The target is the co-chaperone DjlA N-terminal domain-containing protein from Clostridium, possibly just one domain of it.

Target sequence: MFLKEFNTNEKRAFANLIYMLADVDKVIARNEKKIIKEYLNELEIKEENFSKMTYAEVVYNFKQSSDRIKKIAYFELLGLALVDGNYEEQEIDYLDKVANDLGITRAKKIAFANFFYNFKNIHKVSVIKTEGKEINLEAEAEKLF

Starting binder: EDDDEAEALKDFLQNLIKSIEDMMKSSGSSGDAKELYAAAVAAYNSADGFDDDDFFRKIFKLIFKVPKLLRKAKQQ

Co-folded model of the target and the binder:
Amino acid sequence: MFLKEFNTNEKRAFANLIYMLADVDKVIARNEKKIIKEYLNELEIKEENFSKMTYAEVVYNFKQSSDRIKKIAYFELLGLALVDGNYEEQEIDYLDKVANDLGITRAKKIAFANFFYNFKNIHKVSVIKTEGKEINLEAEAEKLF
Amino acid sequence: EDDDEAEALKDFLQNLIKSIEDMMKSSGSSGDAKELYAAAVAAYNSADGFDDDDFFRKIFKLIFKVPKLLRKAKQQ
């Protein structure tokens, strides 16, 4: 959704966060291969061009980025993690570590959680209708950054 | 601001608490339902001064586990 705002180094770093998420929970790796491929396509990353990074390298890279980019990184990673609806504590711990290491405030964690609770299982929806009213999810998410 | 976000959290948690209560009234109480209810109430009671390092775990578990529990109750 907001992955286009990443520069080349940020796209690499975020791709590593995706693979680390999949490694933390083998169920996600098995059930969500299609969705992970969609994210990698949005990042414009081919497997042959993938460059592995350590977690420390990923965090260091994002610490050089703006607060907006850090919020987008966490938001998009959280959205990916929520796709299957069955969550393990290992994933929760990983996501919270990422949020803390990227400096995501408690207020912002609440705002993101509330957004995804209202629009659960959404990873690539621009507009939805509820009670006859159109809601632009990109415009609503934009308010969070 | 921070006050507005704390109020949003309380509203969110009230909605979750109500969902669990309604399920327990219609389908009976299970150990999982009681555990999630207690967790939601504890989070609600601490929301005004919520500085807990475990905040993310508490909120995140609720947004995944409550809908799953409600779906199971419907299938019975």

Every structure and binding effect described here was predicted by computation, not measured.

## Trial 1: N15→K

N15→K put a positive charge in the binder's first helix. The starting design, serving as parent, had no reliable placement on the target, so N15 had no assignable partners. The variant was predicted to bind about as well as the parent. It could not be placed either, and the change was dropped.

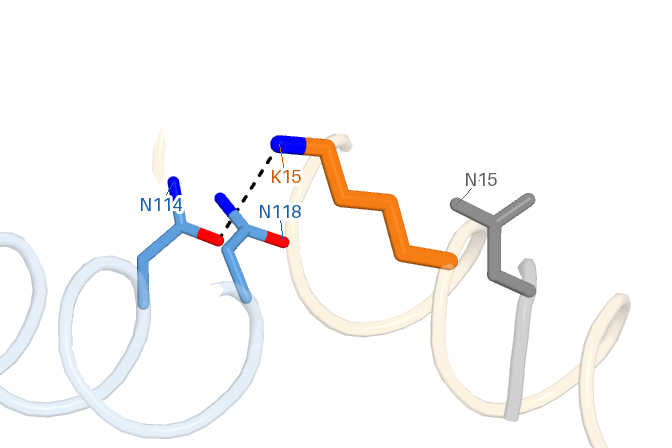
N15→K near target N114 and N118, with the old side chain gray, the new one orange and target residues blue. Each close-up shows one of several predicted models, with close polar atoms joined by dashes; the text follows the consensus of the predictions, so the two can differ.

## Trial 2: D51→S + F55→P

D51→S + F55→P altered a loop aspartate and a phenylalanine in helix 3, neither with defined contacts. The prediction left the parent as the better binder. The variant also lacked a credible pose. Proline may have disturbed the helix, but its effect could not be separated from the loop change.

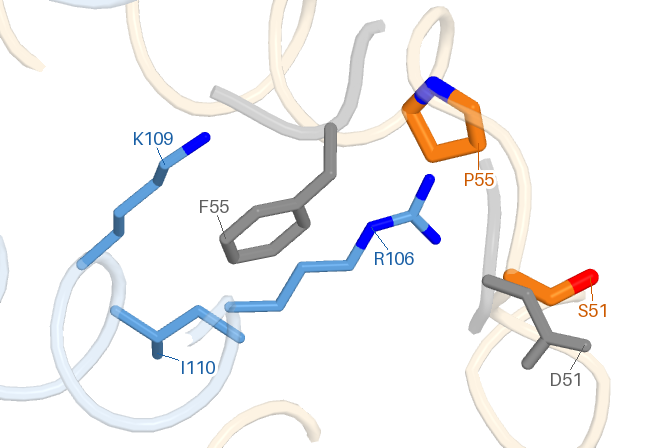
D51→S + F55→P, shown with target R106, K109 and I110.

## Trial 3: K61→R

K61→R exchanged one basic residue for another in helix 3, where the lysine's partners were unknown. With arginine introduced, the computed affinity held steady. No convincing binding mode emerged, and the lysine stayed.

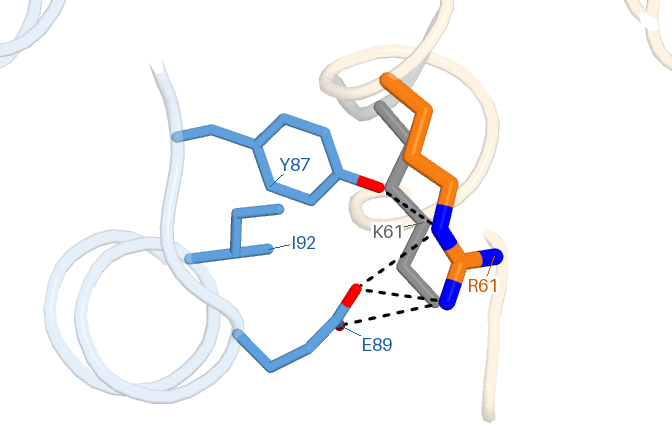
K61→R beside target Y87, E89 and I92.

## Trial 4: L9→I + F56→K

L9→I + F56→K replaced hydrophobic residues in helices 1 and 3, again with no parent contacts to consult. Relative to the parent, predicted binding deteriorated, and both changes were discarded. Trading an aromatic ring for a charge was the more drastic step, but without a dependable pose that was only a suspicion.

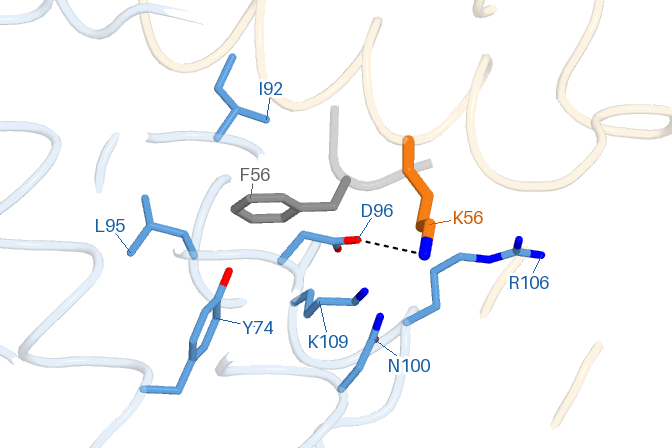
F56→K with target Y74, I92, L95, D96, N100, R106 and K109.

## Trial 5: L16→M + I59→V

L16→M + I59→V made conservative swaps in helices 1 and 3, at positions with no established partners. The variant was expected to bind more avidly than the parent, and replaced it.

There was now an interpretable complex, in which binder M16 lay against target Y117 while binder V59 made no lasting contact. Flexible methionine often fits well against aromatic rings, though the valine could equally have helped by adjusting the binder's own packing.

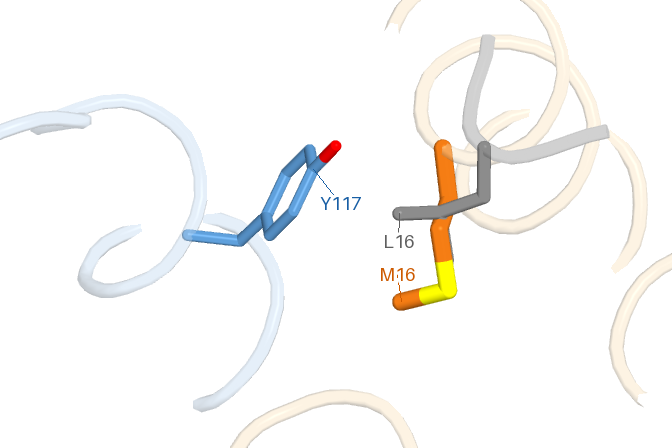
L16→M next to target Y117.

## Trial 6: M24→R + P67→M

M24→R + P67→M changed a helix 1 methionine with no stable target contact and a helix 3 proline resting on target Y117. The parent was outperformed in the prediction, and both changes were carried forward.

Binder R24 stayed out of contact, while M67 met target F116 and Y117. The binder also shifted. Its D53 and K61 formed salt bridges with target R106 and D93, respectively, and its N15 backbone hydrogen-bonded to target Y117. Binder I63 left target A113, and binder F64 left target A81. Removing a proline plausibly regularized the helix while supplying a longer nonpolar side chain, although neither change was tested alone.

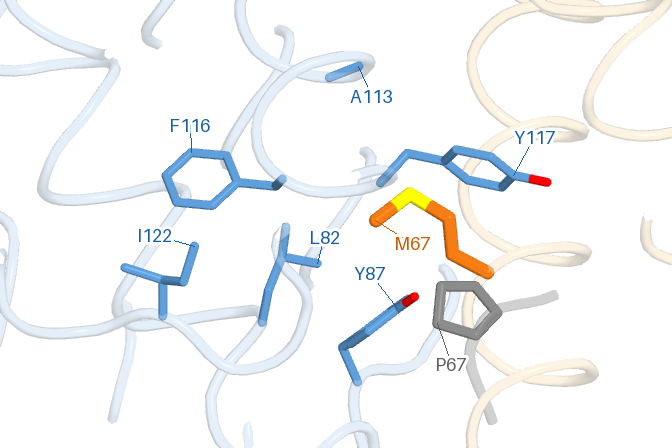
P67→M among target L82, Y87, A113, F116, Y117 and I122.

## Trial 7: F64→D + R71→E

F64→D + R71→E placed acids along helix 3. Binder F64 had nestled among target L78, L82, Y87 and I92, with a backbone hydrogen bond to that tyrosine. Binder R71 had hydrogen-bonded to the backbone of target V83 and lain over target D84 and G85.

With these acids introduced, predicted affinity fell sharply, and the parent was kept. The variant could no longer be placed with confidence. Either change could have been responsible: burying a carboxylate among hydrophobic residues is costly, and glutamate cannot replace arginine as a hydrogen-bond donor.

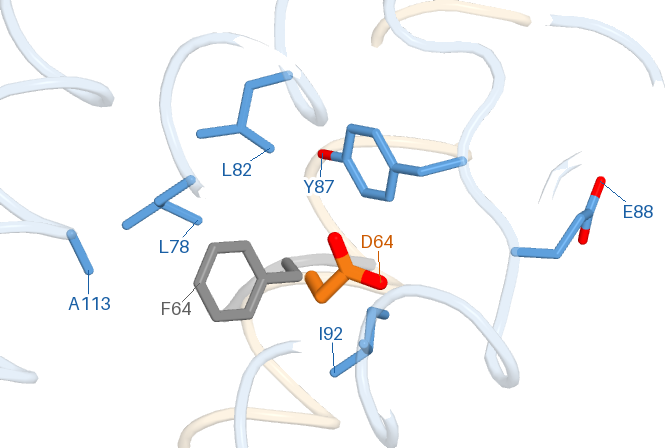
F64→D laid onto the parent's pose, with target L78, L82, Y87, E88, I92 and A113.

## Trial 8: R71→K

R71→K kept the positive charge where helix 3 met target V83, D84 and G85. Modelled binding improved relative to the parent, and the lysine was adopted.

Binder K71 preserved the hydrogen bond to the target V83 backbone and the packing against the next two residues. Elsewhere, binder L9 lost target I110 and binder L70 lost target Y117. A cationic donor suits a backbone carbonyl near an aspartate, but the contacts did not explain why lysine was preferred.

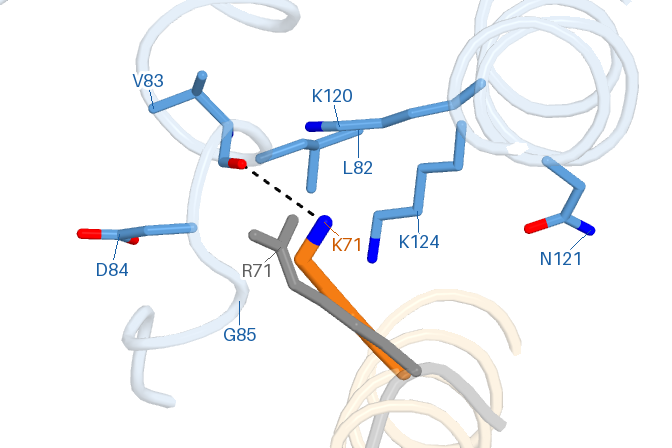
R71→K with target L82, V83, D84, G85, K120, N121 and K124.

## Trial 9: D11→N

D11→N neutralized a helix 1 aspartate that had no persistent partner on the target. The variant was predicted to bind about as well as the parent and was not retained. The asparagine likewise stayed out of the interface, which probably explained the indifference. Binder Q75 gained a hydrogen bond to the backbone of target D84, without evident benefit.

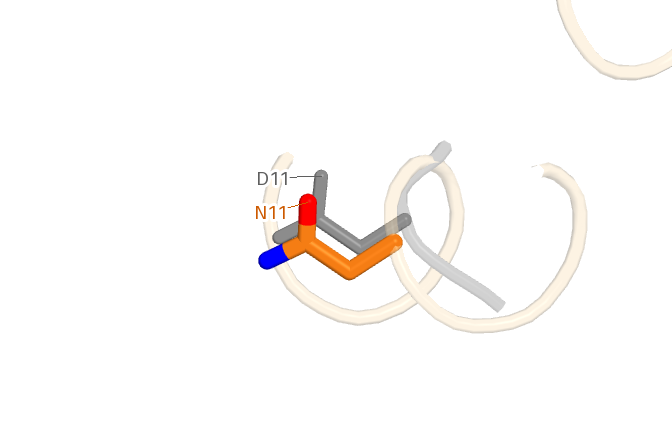
D11→N, with no target residue near enough to draw.

## Trial 10: F56→Y + F60→M

F56→Y + F60→M altered phenylalanines a turn apart in helix 3. Binder F56 had leaned on target R106, K109 and I110, and binder F60 on target K109 and A113. By computation, the parent remained the better binder.

Binder Y56 kept only target K109, and binder M60 only target A113. Binder K68 traded a salt bridge with target E88 for packing against target G85, binder L70 regained target Y117, and the binder's F50 backbone lost its hydrogen bond to target R106. Thinner packing at the changed positions may have outweighed the gains.

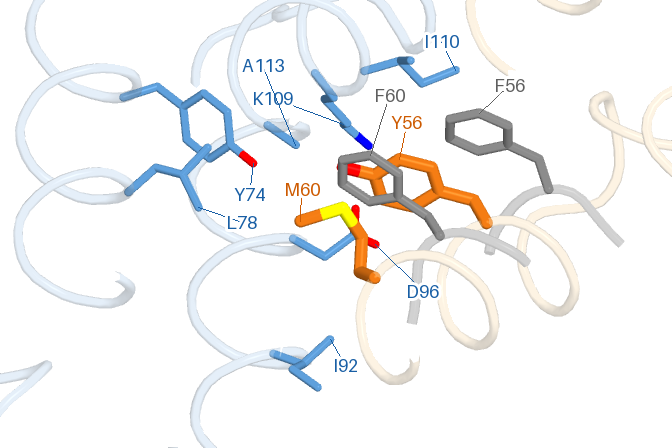
F56→Y + F60→M with target Y74, L78, I92, D96, K109, I110 and A113.

## Trial 11: F60→M

F60→M alone replaced the ring that touched target K109 and A113. With methionine introduced, predicted affinity rose, and this design became the parent.

Binder M60 settled against target K109 and I110. Binder L9 recovered target I110, binder R57 formed a salt bridge with target D93, and binder K72 hydrogen-bonded to target N86, while binder F50 stopped packing against target R106 and I110. The more pliable side chain perhaps let the helices seat better. The comparison also implicated F56→Y in the previous loss, possibly because its hydroxyl was poorly accommodated.

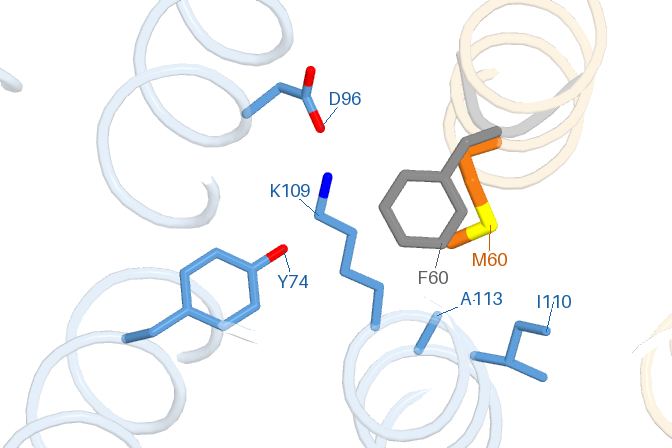
F60→M beside target Y74, D96, K109, I110 and A113.

## Trial 12: A6→R + D52→V + I63→V

A6→R + D52→V + I63→V spanned helices 1 and 3. Binder A6 had no regular partner, binder D52 grazed target R106, and binder I63 just reached target A113. Against the parent, computed binding improved, and all three changes were kept.

Binder V52 now rested against target R106 and binder V63 against target L82, while binder R6 remained unengaged. Binder D2 and E5 gained salt bridges to target R106, with E5 also packing against it. Backbone hydrogen bonds were lost from binder N15 to target Y117 and from binder F50 and D51 to target R106. Surrounding that arginine with nonpolar packing and acids may have helped, but no single change could be credited.

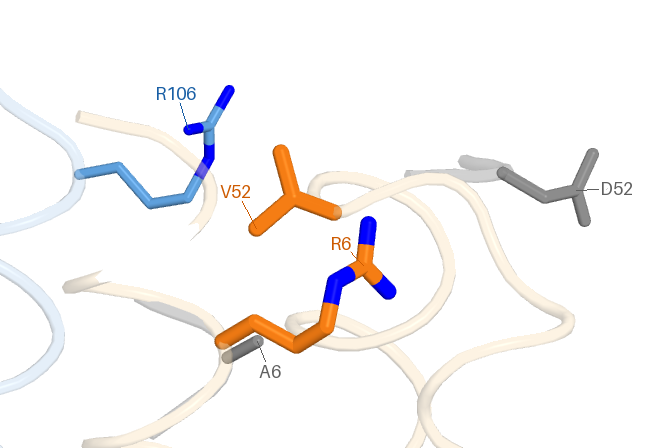
A6→R + D52→V around target R106, with the old binder laid onto the new pose.

## Trial 13: E1→S + F12→M

E1→S + F12→M changed the binder's unengaged first residue and a helix 1 ring lying on target A113, N114 and Y117. The variant was expected to bind about as avidly as the parent, which was retained. Binder S1 found no partner, and M12 held target A113 and N114 but lost target Y117. Methionine apparently covered enough of this surface to stand in for the ring.

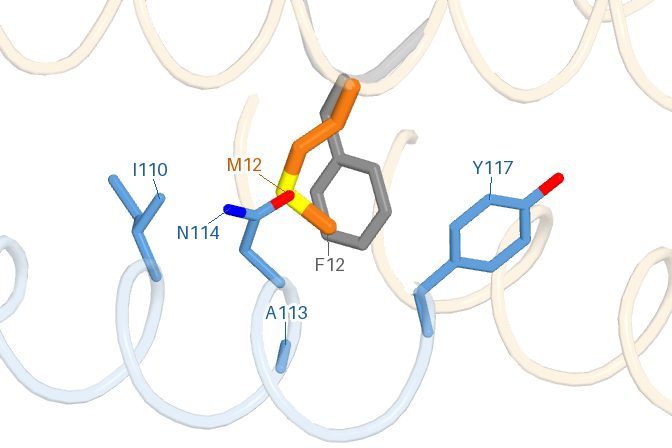
F12→M with target I110, A113, N114 and Y117.

## Trial 14: F12→M + S19→D + Y44→L

F12→M + S19→D + Y44→L combined the same ring replacement with changes to a helix 1 serine, hydrogen-bonded to target Y117, and a helix 2 tyrosine outside the interface. The parent was matched in predicted binding and stayed in place.

Binder M12 behaved as before. Binder D19 kept the hydrogen bond, packed against target Y117 and added a salt bridge with target K120, while binder K68 reached target N86. The extra contacts brought no net benefit, perhaps because desolvating the charges offset their attraction or another change cancelled a gain.

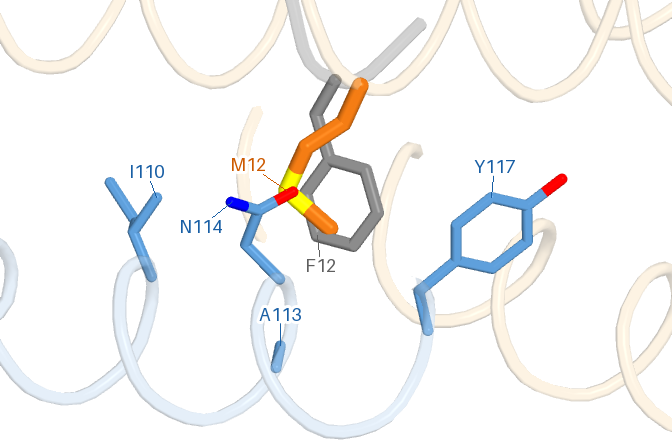
F12→M in the triple variant, facing target I110, A113, N114 and Y117.

## Trial 15: D2→A + L9→A + N15→L

D2→A + L9→A + N15→L ran along helix 1. Binder D2 had paired with target R106, binder L9 had covered target I110, and binder N15 had brushed target N114, Y117 and N118. With these changes, modelled affinity fell steeply, and none was kept.

Binder A2 lost the salt bridge. Binder A9 still touched target I110, which binder E5 left and binder F12 picked up. Binder L15 met target Y117, and binder F64 gained target L78. The missing charge and smaller side chain at position 9 were plausible causes, though the new leucine could not be cleared.

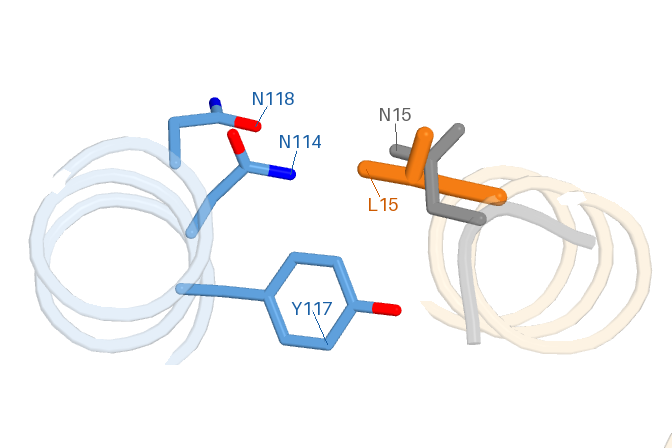
N15→L near target N114, Y117 and N118.

## Trial 16: F56→E + M60→I

F56→E + M60→I changed helix 3, where binder F56 lay across target R106, K109 and I110, and binder M60 by now touched target I92 and A113. Relative to the parent, predicted binding deteriorated, and the pair was rejected.

Binder E56 still packed against target R106 and formed salt bridges with it and target K109, but lost target I110 and sat close to the acidic target D96. Binder I60 only skimmed target A113. Repulsion and poorer packing probably outweighed the new ion pairs.

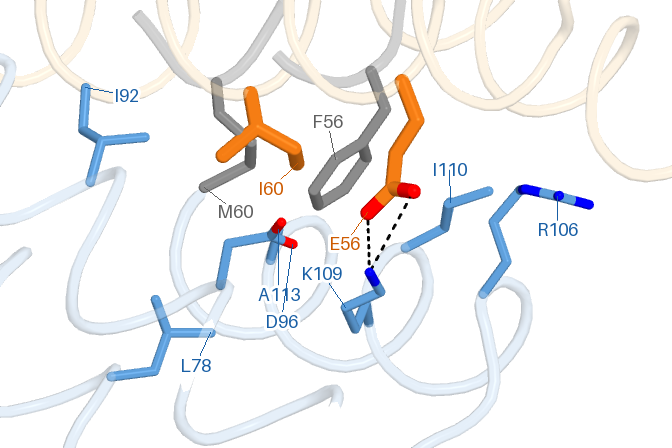
F56→E + M60→I among target L78, I92, D96, R106, K109, I110 and A113.

## The resulting design

The best design came from trial 12. It had a confidently modelled interface and was predicted to bind far better than the start, carrying A6→R + L16→M + M24→R + D52→V + I59→V + F60→M + I63→V + P67→M + R71→K.

Final binder: EDDDEREALKDFLQNMIKSIEDMRKSSGSSGDAKELYAAAVAAYNSADGFDVDDFFRKVMKLVFKVMKLLKKAKQQ

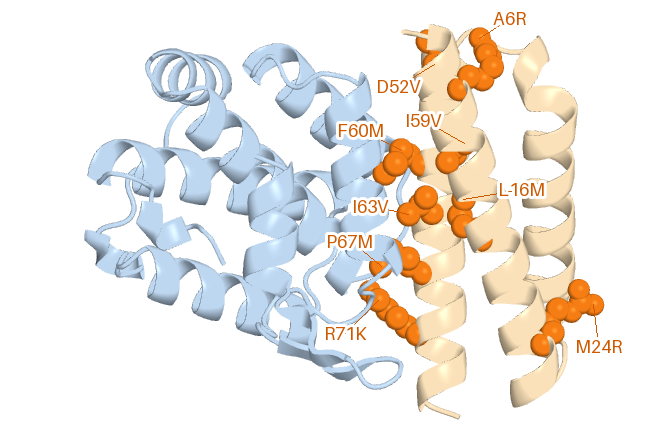
The whole final complex, with the target pale blue, the binder pale orange and side chains that differ from the start as orange spheres.

The predictions favored a nonpolar face on binder helix 3: F56 against target R106, K109 and I110, methionine at 60 against target I92 and A113, and F64 among target A81, L82, I92 and L95. Binder V63, V66, M67 and L70 extended that face over target L82 and Y117. Helix 1 added hydrophobic cover, with L9 on target I110 and F12 and M16 around target Y117, to which binder S19 hydrogen-bonded. Methionine appeared tolerable at binder position 12.

Around this core, the favored design placed binder acids D2, E5 and D53, along with V52, at target R106, binder R57 at target D93, and a lysine at binder position 71 against the backbone of target L82 and V83. Though mostly on the evidence of combined changes, the predictions disfavored tyrosine or a charge at binder position 56, acids at 64 and 71, and trimming D2 and L9 to alanine. Overall, they favored complementary charges at the rim, provided the nonpolar packing in the middle stayed intact.